Engineer: The surface this binder covers has several arginines, a tryptophan on a strand, and loops with exposed backbone. It belongs to an HNH endonuclease from Actinomycetes, possibly a single domain of it, and the design is a 70-residue minibinder.

Target: MVWCGWRCVEYVDDGVRNWHGAVRNPRIRRRFWARCVPDLGSGCVVWTGAISGRGHGRFWVGQGWVVIAHRYAWALTHDQIPPAMIAHRCDNPICQNPDHLVASSPRENAMDWVHRRDTIGSPLRDVRGAHGRAIAIRQAVREGRDLTAVLAEGISDADRRQIPLW

Starting binder: MKKKSENYMSEDEKYDLLDDIDDLYYRFKADGDSETLKELNKLAKAVKSRPEKSKVSKYREAIESFRRKR

Predicted structure:
């Protein structure tokens, strides 16, 4: 599977929308956080709403306006229009914790992609694909399962052979 | 029959249903099930039209039916 990173078309084109109105509206904020569950072990705040084909949360701000969830989380925290690219330092693409979100450049995002392509256990090497990995993380949080175990389930048989048996 | 705003699906009910439909859409898209995607699009369109509140249980049952298909 080819991971397109944070630059999927759905992630970028919000320039004409009223972001300040959206992040300052208490009903919209309440609806957003109702779709989030903290995971104390990782510190992630896991999205439990709809998940895109690229494995990111999708949030209906209003009719005709769906955003990537972590873009709303960032915008809410900063009271600003979100930048073009926002990355997850936690490698959990459905995490909404602002402390795990960083503004990223196209160059930085491309370098992160190259590194993660070769790292065992990374999102790009997960046998479930980006969507399947995100679904599994969401389900694990709903069930109170350990995220470490859930992430390990995505390691291929070939990659497992690179890990020493103890 | 005269329509009142209270007889229509609330904004919260609408977005709860749309969230569930949106989630199903991307799950079936990953499976390549184009016929189910067409059905989900029809369901989403119906929910977006702000139907009568009495329809909420029908739409929720449809969503559950799709969940069982997967």

Analyst: Every structure and outcome here is a computed prediction, and none is a measurement. The binder makes most of its contacts through its first helix. Each candidate is made from, and compared with, the best design so far, which we call the template.

Engineer: On that helix, Asp23 rests against target Ala50, hydrogen-bonds to the Ile51 backbone and forms a salt bridge with Arg138. How's binding affected by D23T?

Analyst: Very negatively, in the prediction. No reliable binding mode emerges. Threonine is uncharged and branches close to the backbone, so it probably cannot serve both polar partners.

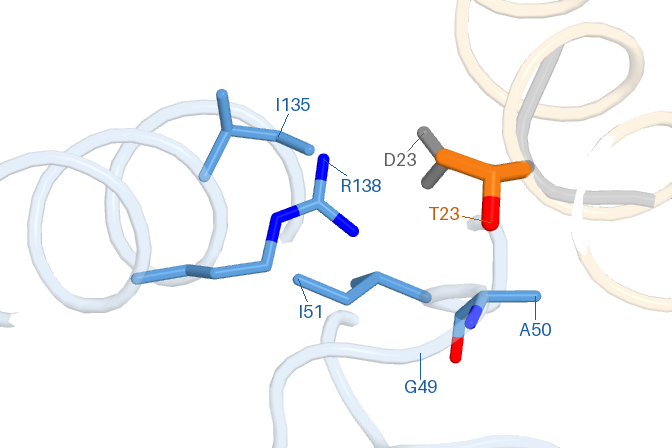
D23T overlaid on the template's pose, with the old side chain gray, the new one orange, and target residues including Ala50, Ile51 and Arg138 blue. The close-ups each come from a single predicted structure, whose polar contacts are dashed; the discussion ignores those that don't recur across predictions.

Engineer: Binder Asp16, also on the first helix, makes a salt bridge with target Arg35. Is D16E deleterious to binding?

Analyst: Yes, it is predicted to be highly deleterious, leaving the binder's placement uncertain. The charge is unchanged, so the extra methylene may put the carboxylate in a less useful spot.

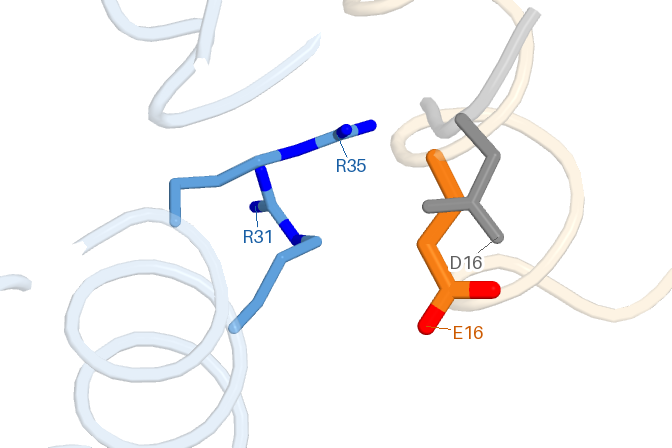
D16E beside target Arg31 and Arg35.

Engineer: Its neighbor Tyr15 lies against target Arg31, Trp60, Gly62 and Gln63, and hydrogen-bonds to the Gln63 backbone. Would ordering Y15K give me a better binder?

Analyst: No, a far worse one is expected, with no convincing docked arrangement. Lysine gives up the aromatic ring and brings positive charge near target Arg31, and either could hurt.

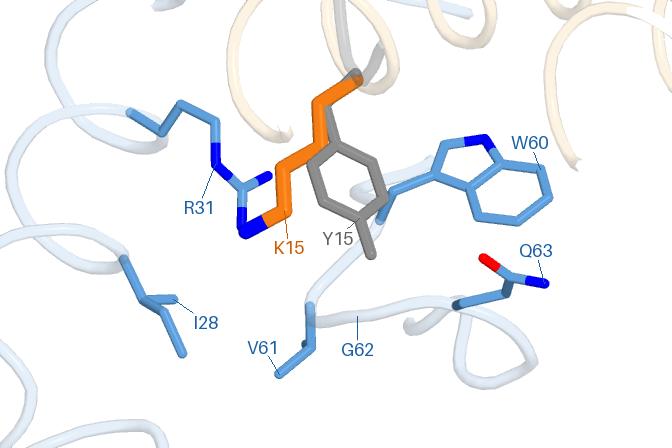
Y15K overlaid on the template's pose near target Arg31, Trp60, Gly62 and Gln63.

Engineer: Any binding benefit from D16Q, at the binder aspartate paired with target Arg35?

Analyst: None. It's a large predicted liability, and the complex becomes uncertain. Glutamine is longer and has no charge to offer the arginine, which plausibly costs it the pairing.

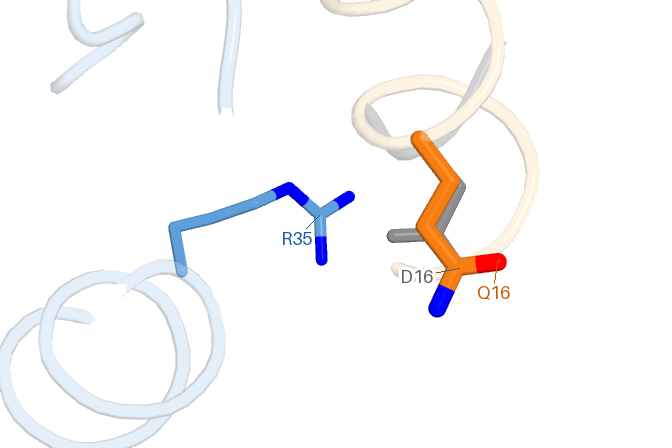
D16Q overlaid on the template's pose beside target Arg35.

Engineer: How's binding affected by D23L, replacing the aspartate that meets target Ala50, Ile51 and Arg138?

Analyst: Predicted binding falls sharply, and the binder has no dependable position. Leucine's side chain can form neither a hydrogen bond nor a salt bridge, and hydrophobic contact seems a poor substitute.

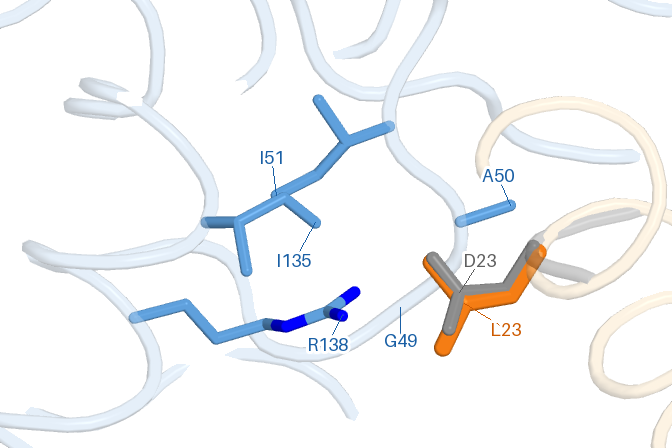
D23L overlaid on the template's pose near target Ala50, Ile51 and Arg138.

Engineer: Take K14T, Y15L, D22Q and Y26N together, all on the first helix. Binder Lys14 and Tyr15 hydrogen-bond to target Gln63. Binder Asp22 pairs with target Arg58, while binder Tyr26 hydrogen-bonds to that arginine and covers the target's Ile51 to Gly53 loop. Is the set deleterious?

Analyst: Yes, severely so in the prediction, with no trustworthy pose. Losing two rings and a negative charge probably strips away too much, but no single mutation can be blamed.

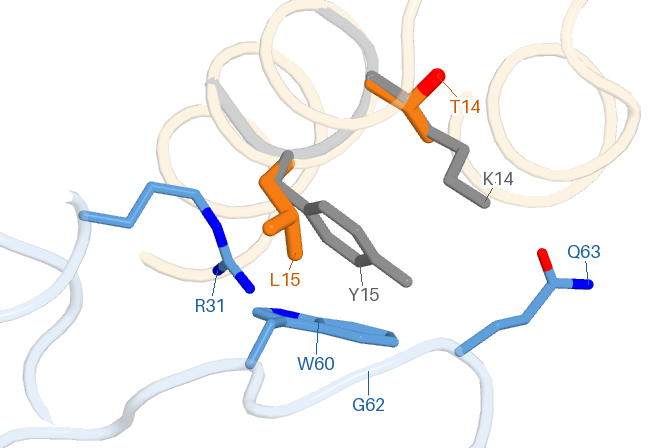
Y15L and K14T overlaid on the template's pose near target Arg31, Trp60 and Gln63.

Engineer: D16A trims the binder's salt-bridge partner for target Arg35 to a methyl group. Would that give me a better binder?

Analyst: No, a worse one is predicted. Ala16 only grazes the arginine, and binder Asp23 loses its hydrogen bond to the target's Ile51 backbone. The bridge may help seat the helix further along.

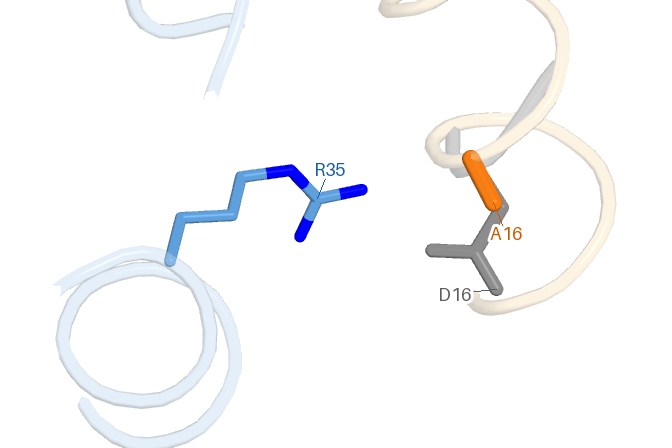
D16A beside target Arg35.

Engineer: Any benefit from D23Y, putting a ring where the aspartate links the target's Ile51 backbone and Arg138?

Analyst: None. It's a major computed liability, without a credible bound arrangement. Threonine, leucine and tyrosine differ in shape yet fare alike, which suggests the small carboxylate is what matters.

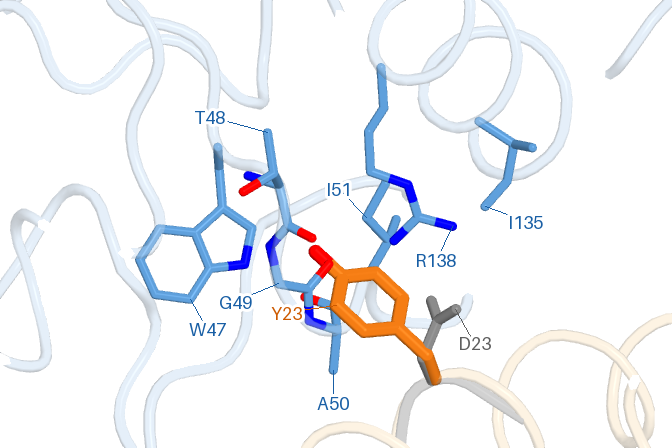
D23Y overlaid on the template's pose near target Ala50, Ile51, Ile135 and Arg138.

Engineer: Y15D puts an acid where the binder's tyrosine touches target Arg31 and Trp60. How does binding respond?

Analyst: Very negatively, as modelled, and the docking is unresolved. A nearby arginine apparently isn't enough to make an acid suitable. Since lysine also does badly, the ring's broad packing surface is the likelier need.

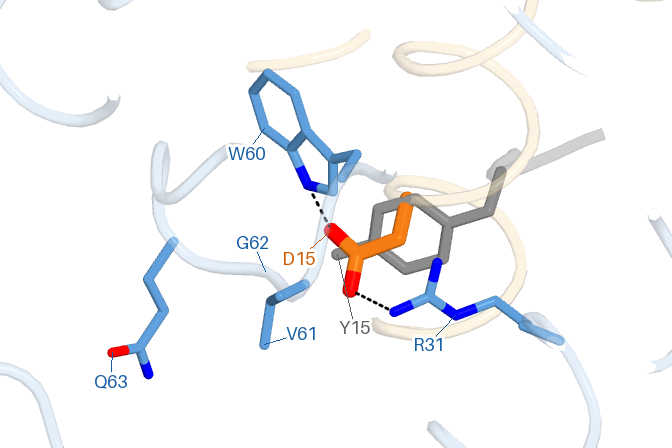
Y15D among target Arg31, Trp60, Gly62 and Gln63.

Engineer: The template is still the starting design. On its second helix, Lys48 leans on target Trp60 and Gln63. Is K48Q deleterious?

Analyst: No, it is predicted to be advantageous. Gln48 keeps the Trp60 contact and makes a hydrogen bond involving backbone with target Gln63. Shedding a positive charge near an arginine-rich surface may also help. This candidate becomes the template.

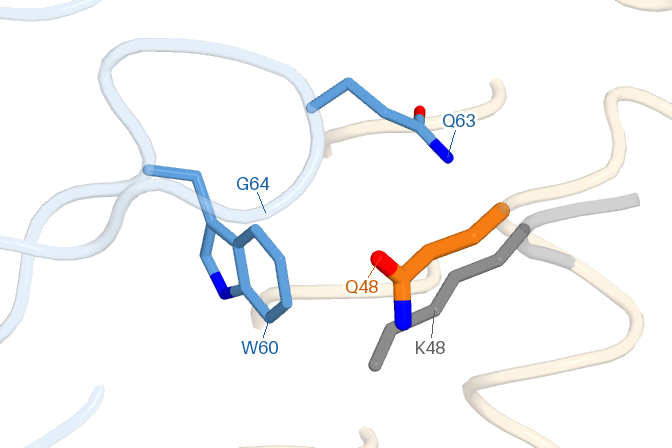
K48Q beside target Trp60, Gln63 and Gly64.

Engineer: In this template, Tyr26 touches target Ser52 and Arg58 and hydrogen-bonds to the arginine. Would ordering Y26W give me a better binder than I have now?

Analyst: Yes, a better one is expected. Trp26 loses the hydrogen bond but keeps both neighbors, and also reaches target Gly53, Val9 and Glu10. The broader ring's packing probably outweighs the lost hydroxyl. The template now carries K48Q and Y26W.

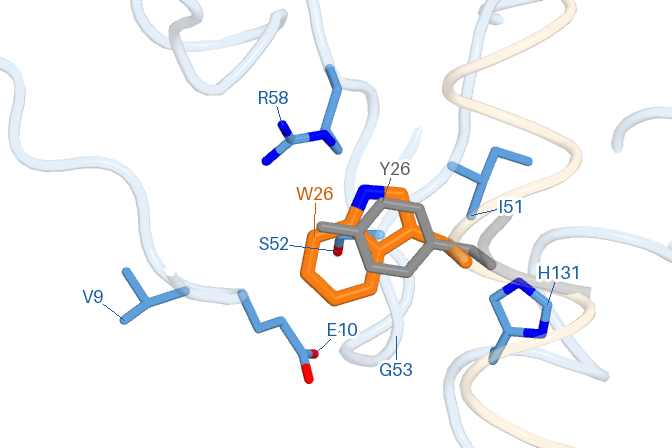
Y26W among target Val9, Glu10, Ser52, Gly53 and Arg58.

Engineer: Consider Y15D, D23Y, Y25V and A44V. The binder's Tyr15 sits on target Arg31, Trp60 and Gly62, and its Asp23 pairs with target Arg138. Its Tyr25 contacts target Trp3, and its Ala44, on the second helix, brushes target Trp6. Any benefit?

Analyst: None. The set is a large predicted liability and yields no reliable complex. Y15D and D23Y each did badly alone and probably suffice to explain it, so we learn little about the valines.

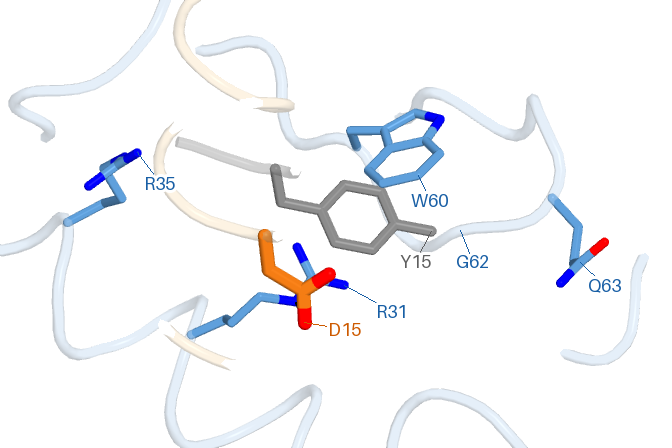
Y15D near target Arg31, Arg35, Trp60 and Gln63.

Engineer: Early in the first helix, binder Asp12 forms a salt bridge with target Arg30 in this template. How's binding affected by D12E?

Analyst: Negatively, by a wide predicted margin. Glu12 loses the bridge and only skims target Arg27, although binder Asp22 gains a hydrogen bond to target Trp60. The longer acid may fit poorly, but the contacts don't fully explain so large a drop.

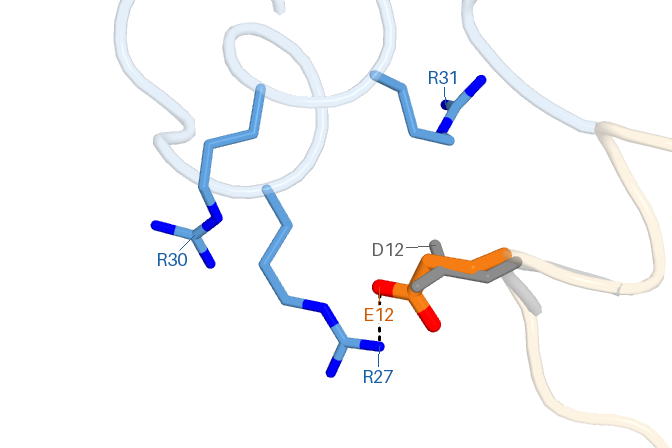
D12E near target Arg27, Arg30 and Arg31.

Engineer: Binder Asn41, on the second helix, rests against target Trp3. Is N41S deleterious?

Analyst: No, it is predicted to be about neutral. Ser41 gives up that contact and makes only a glancing one with target Trp6, suggesting the asparagine contributes little. The template stays as it is.

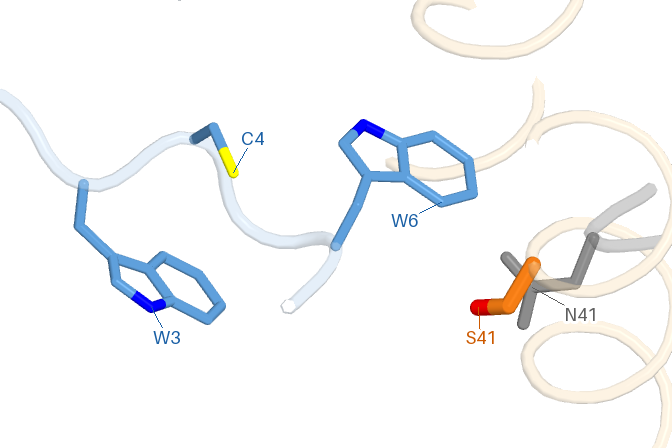
N41S near target Trp3, Cys4 and Trp6.

Engineer: Back on the first helix, Asp19 lies against target Arg35 and forms a salt bridge with it. Would D19K give me a better binder?

Analyst: No, a much worse one is predicted, with no clear placement on the target. Reversing the charge likely turns attraction to the arginine into repulsion.

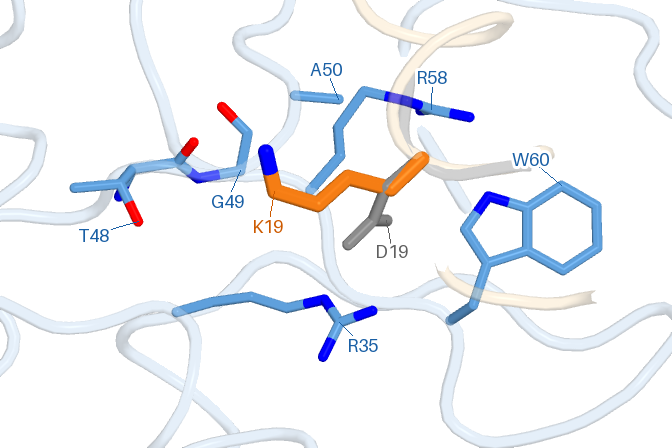
D19K overlaid on the template's pose near target Arg35, Arg58 and Trp60.

Engineer: Now combine D16Q, L18V, D22W and Q48V. Binder Asp16 pairs with target Arg35, and binder Leu18 and Gln48 both touch target Trp60. Binder Asp22 bridges to target Arg58 and contacts target Trp6 and Ala50. Any binding benefit?

Analyst: None. It's a heavy predicted liability, with the pose left in doubt. D16Q was already harmful alone. Removing another salt bridge and altering the packing around target Trp60 may add to that, but the effects can't be separated.

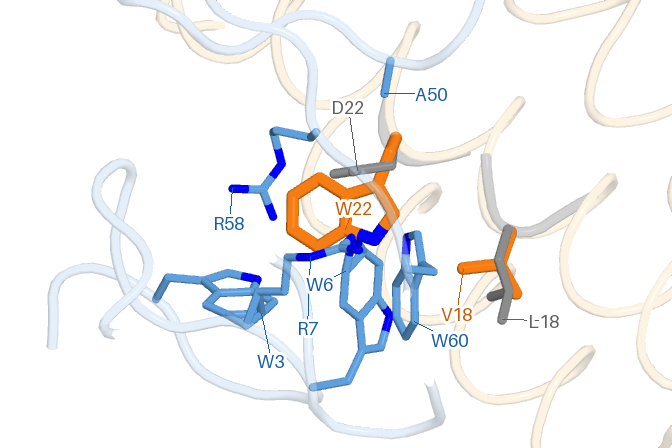
D22W and L18V overlaid on the template's pose near target Trp6, Ala50, Arg58 and Trp60.

Engineer: How's binding affected by D16E on the current template, where Asp16 still bridges to target Arg35?

Analyst: Negatively again, though the predicted loss is smaller than before. Glu16 has a hydrogen bond involving backbone with the arginine in place of the salt bridge, and binder Asp22 gains one to target Trp60. Aspartate's shorter reach seems to suit the pairing.

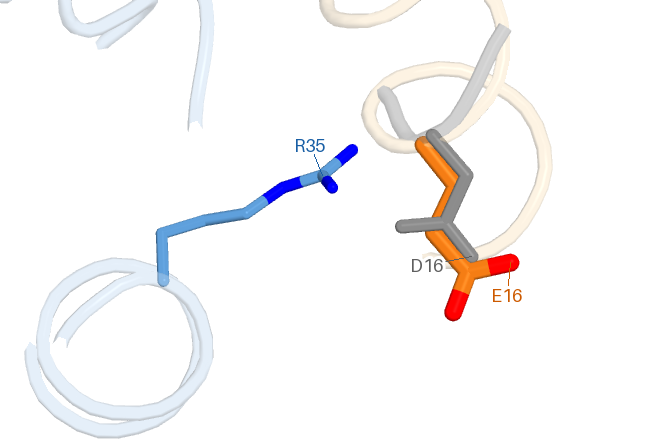
D16E beside target Arg35.

Engineer: Binder Gln48 sits against target Trp60. Is Q48R deleterious?

Analyst: Yes, it is modelled as deleterious. Arg48 contacts target Trp3 instead. Both lysine and arginine trail glutamine here, which suggests that a long, positive side chain is a poor match. The template keeps Gln48.

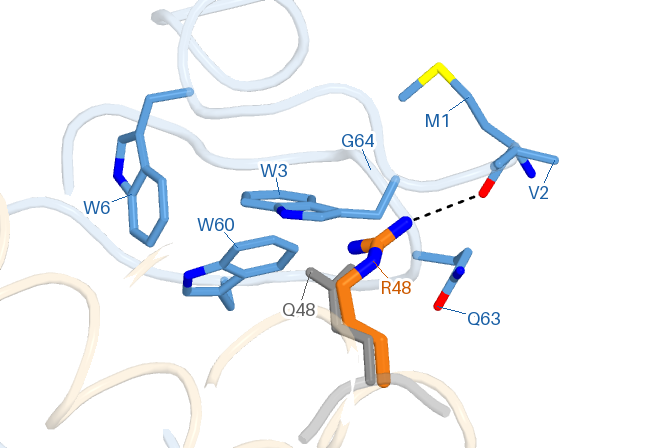
Q48R near target Trp3, Trp6, Trp60 and Gln63.

Engineer: Take A30V and D31K on the first helix, with N41A and A44I on the second. Binder Ala30 and Asp31 have no consistent target contact, while its Asn41 touches target Trp3 and its Ala44 grazes target Trp6. Would ordering this give me a better binder?

Analyst: Yes, a better one is predicted. Val30 settles against target His131, Ile44 lightly touches target Trp60, and Lys31 and Ala41 make no lasting contact. Binder Asp22 also gains packing and a hydrogen bond with target Trp60. Added packing may be the reason, since that hydrogen bond also appears in poorer candidates, but no one mutation can take the credit. All four enter the template.

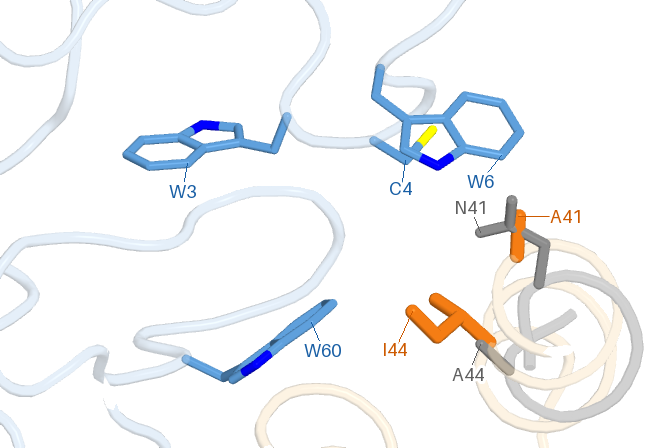
N41A and A44I near target Trp3, Trp6 and Trp60.

Engineer: Which design is the best overall?

Analyst: That one, carrying Y26W, A30V, D31K, N41A, A44I and K48Q. It is predicted to be far better than the start, and its interface is modelled with confidence.

Final binder: MKKKSENYMSEDEKYDLLDDIDDLYWRFKVKGDSETLKELAKLIKAVQSRPEKSKVSKYREAIESFRRKR

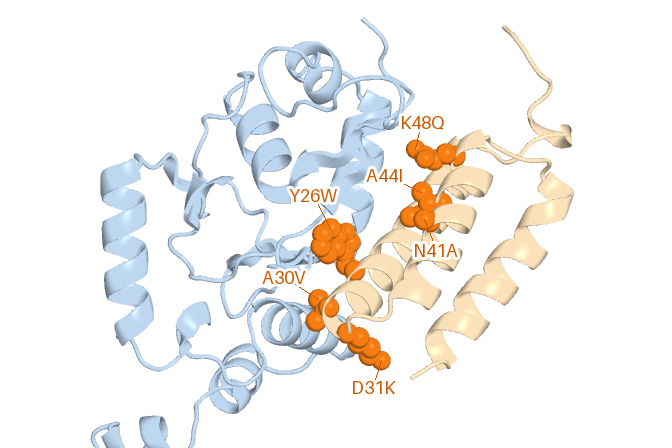
The whole final complex, with the target pale blue, the binder pale orange, and side chains that differ from the start as orange spheres.

Engineer: So what does this target want from a binder?

Analyst: The predictions favor a helix that presents aspartates to the target's arginines: binder Asp16 and Asp19 to Arg35, binder Asp22 to Arg58, and binder Asp23 to Arg138 and the Ile51 backbone. The case for Asp22 rests mainly on its contacts, since it never changes alone.

They also favor aromatic rings at either end of that row, with binder Tyr15 against target Arg31 and Trp60, and binder Trp26 over target Ser52, Gly53 and Arg58. The binder's Leu18 and neutral Gln48 add packing around target Trp60. Its Val30 reaches target His131, though that mutation is supported only as part of a group.

The predictions argue against neutralizing binder Asp16 or Asp23, replacing the ring at 15 with a charged side chain, or placing positive charge at 19 or 48. Even glutamate is disfavored at binder positions 12 and 16, so an acid's length appears to matter along with its charge.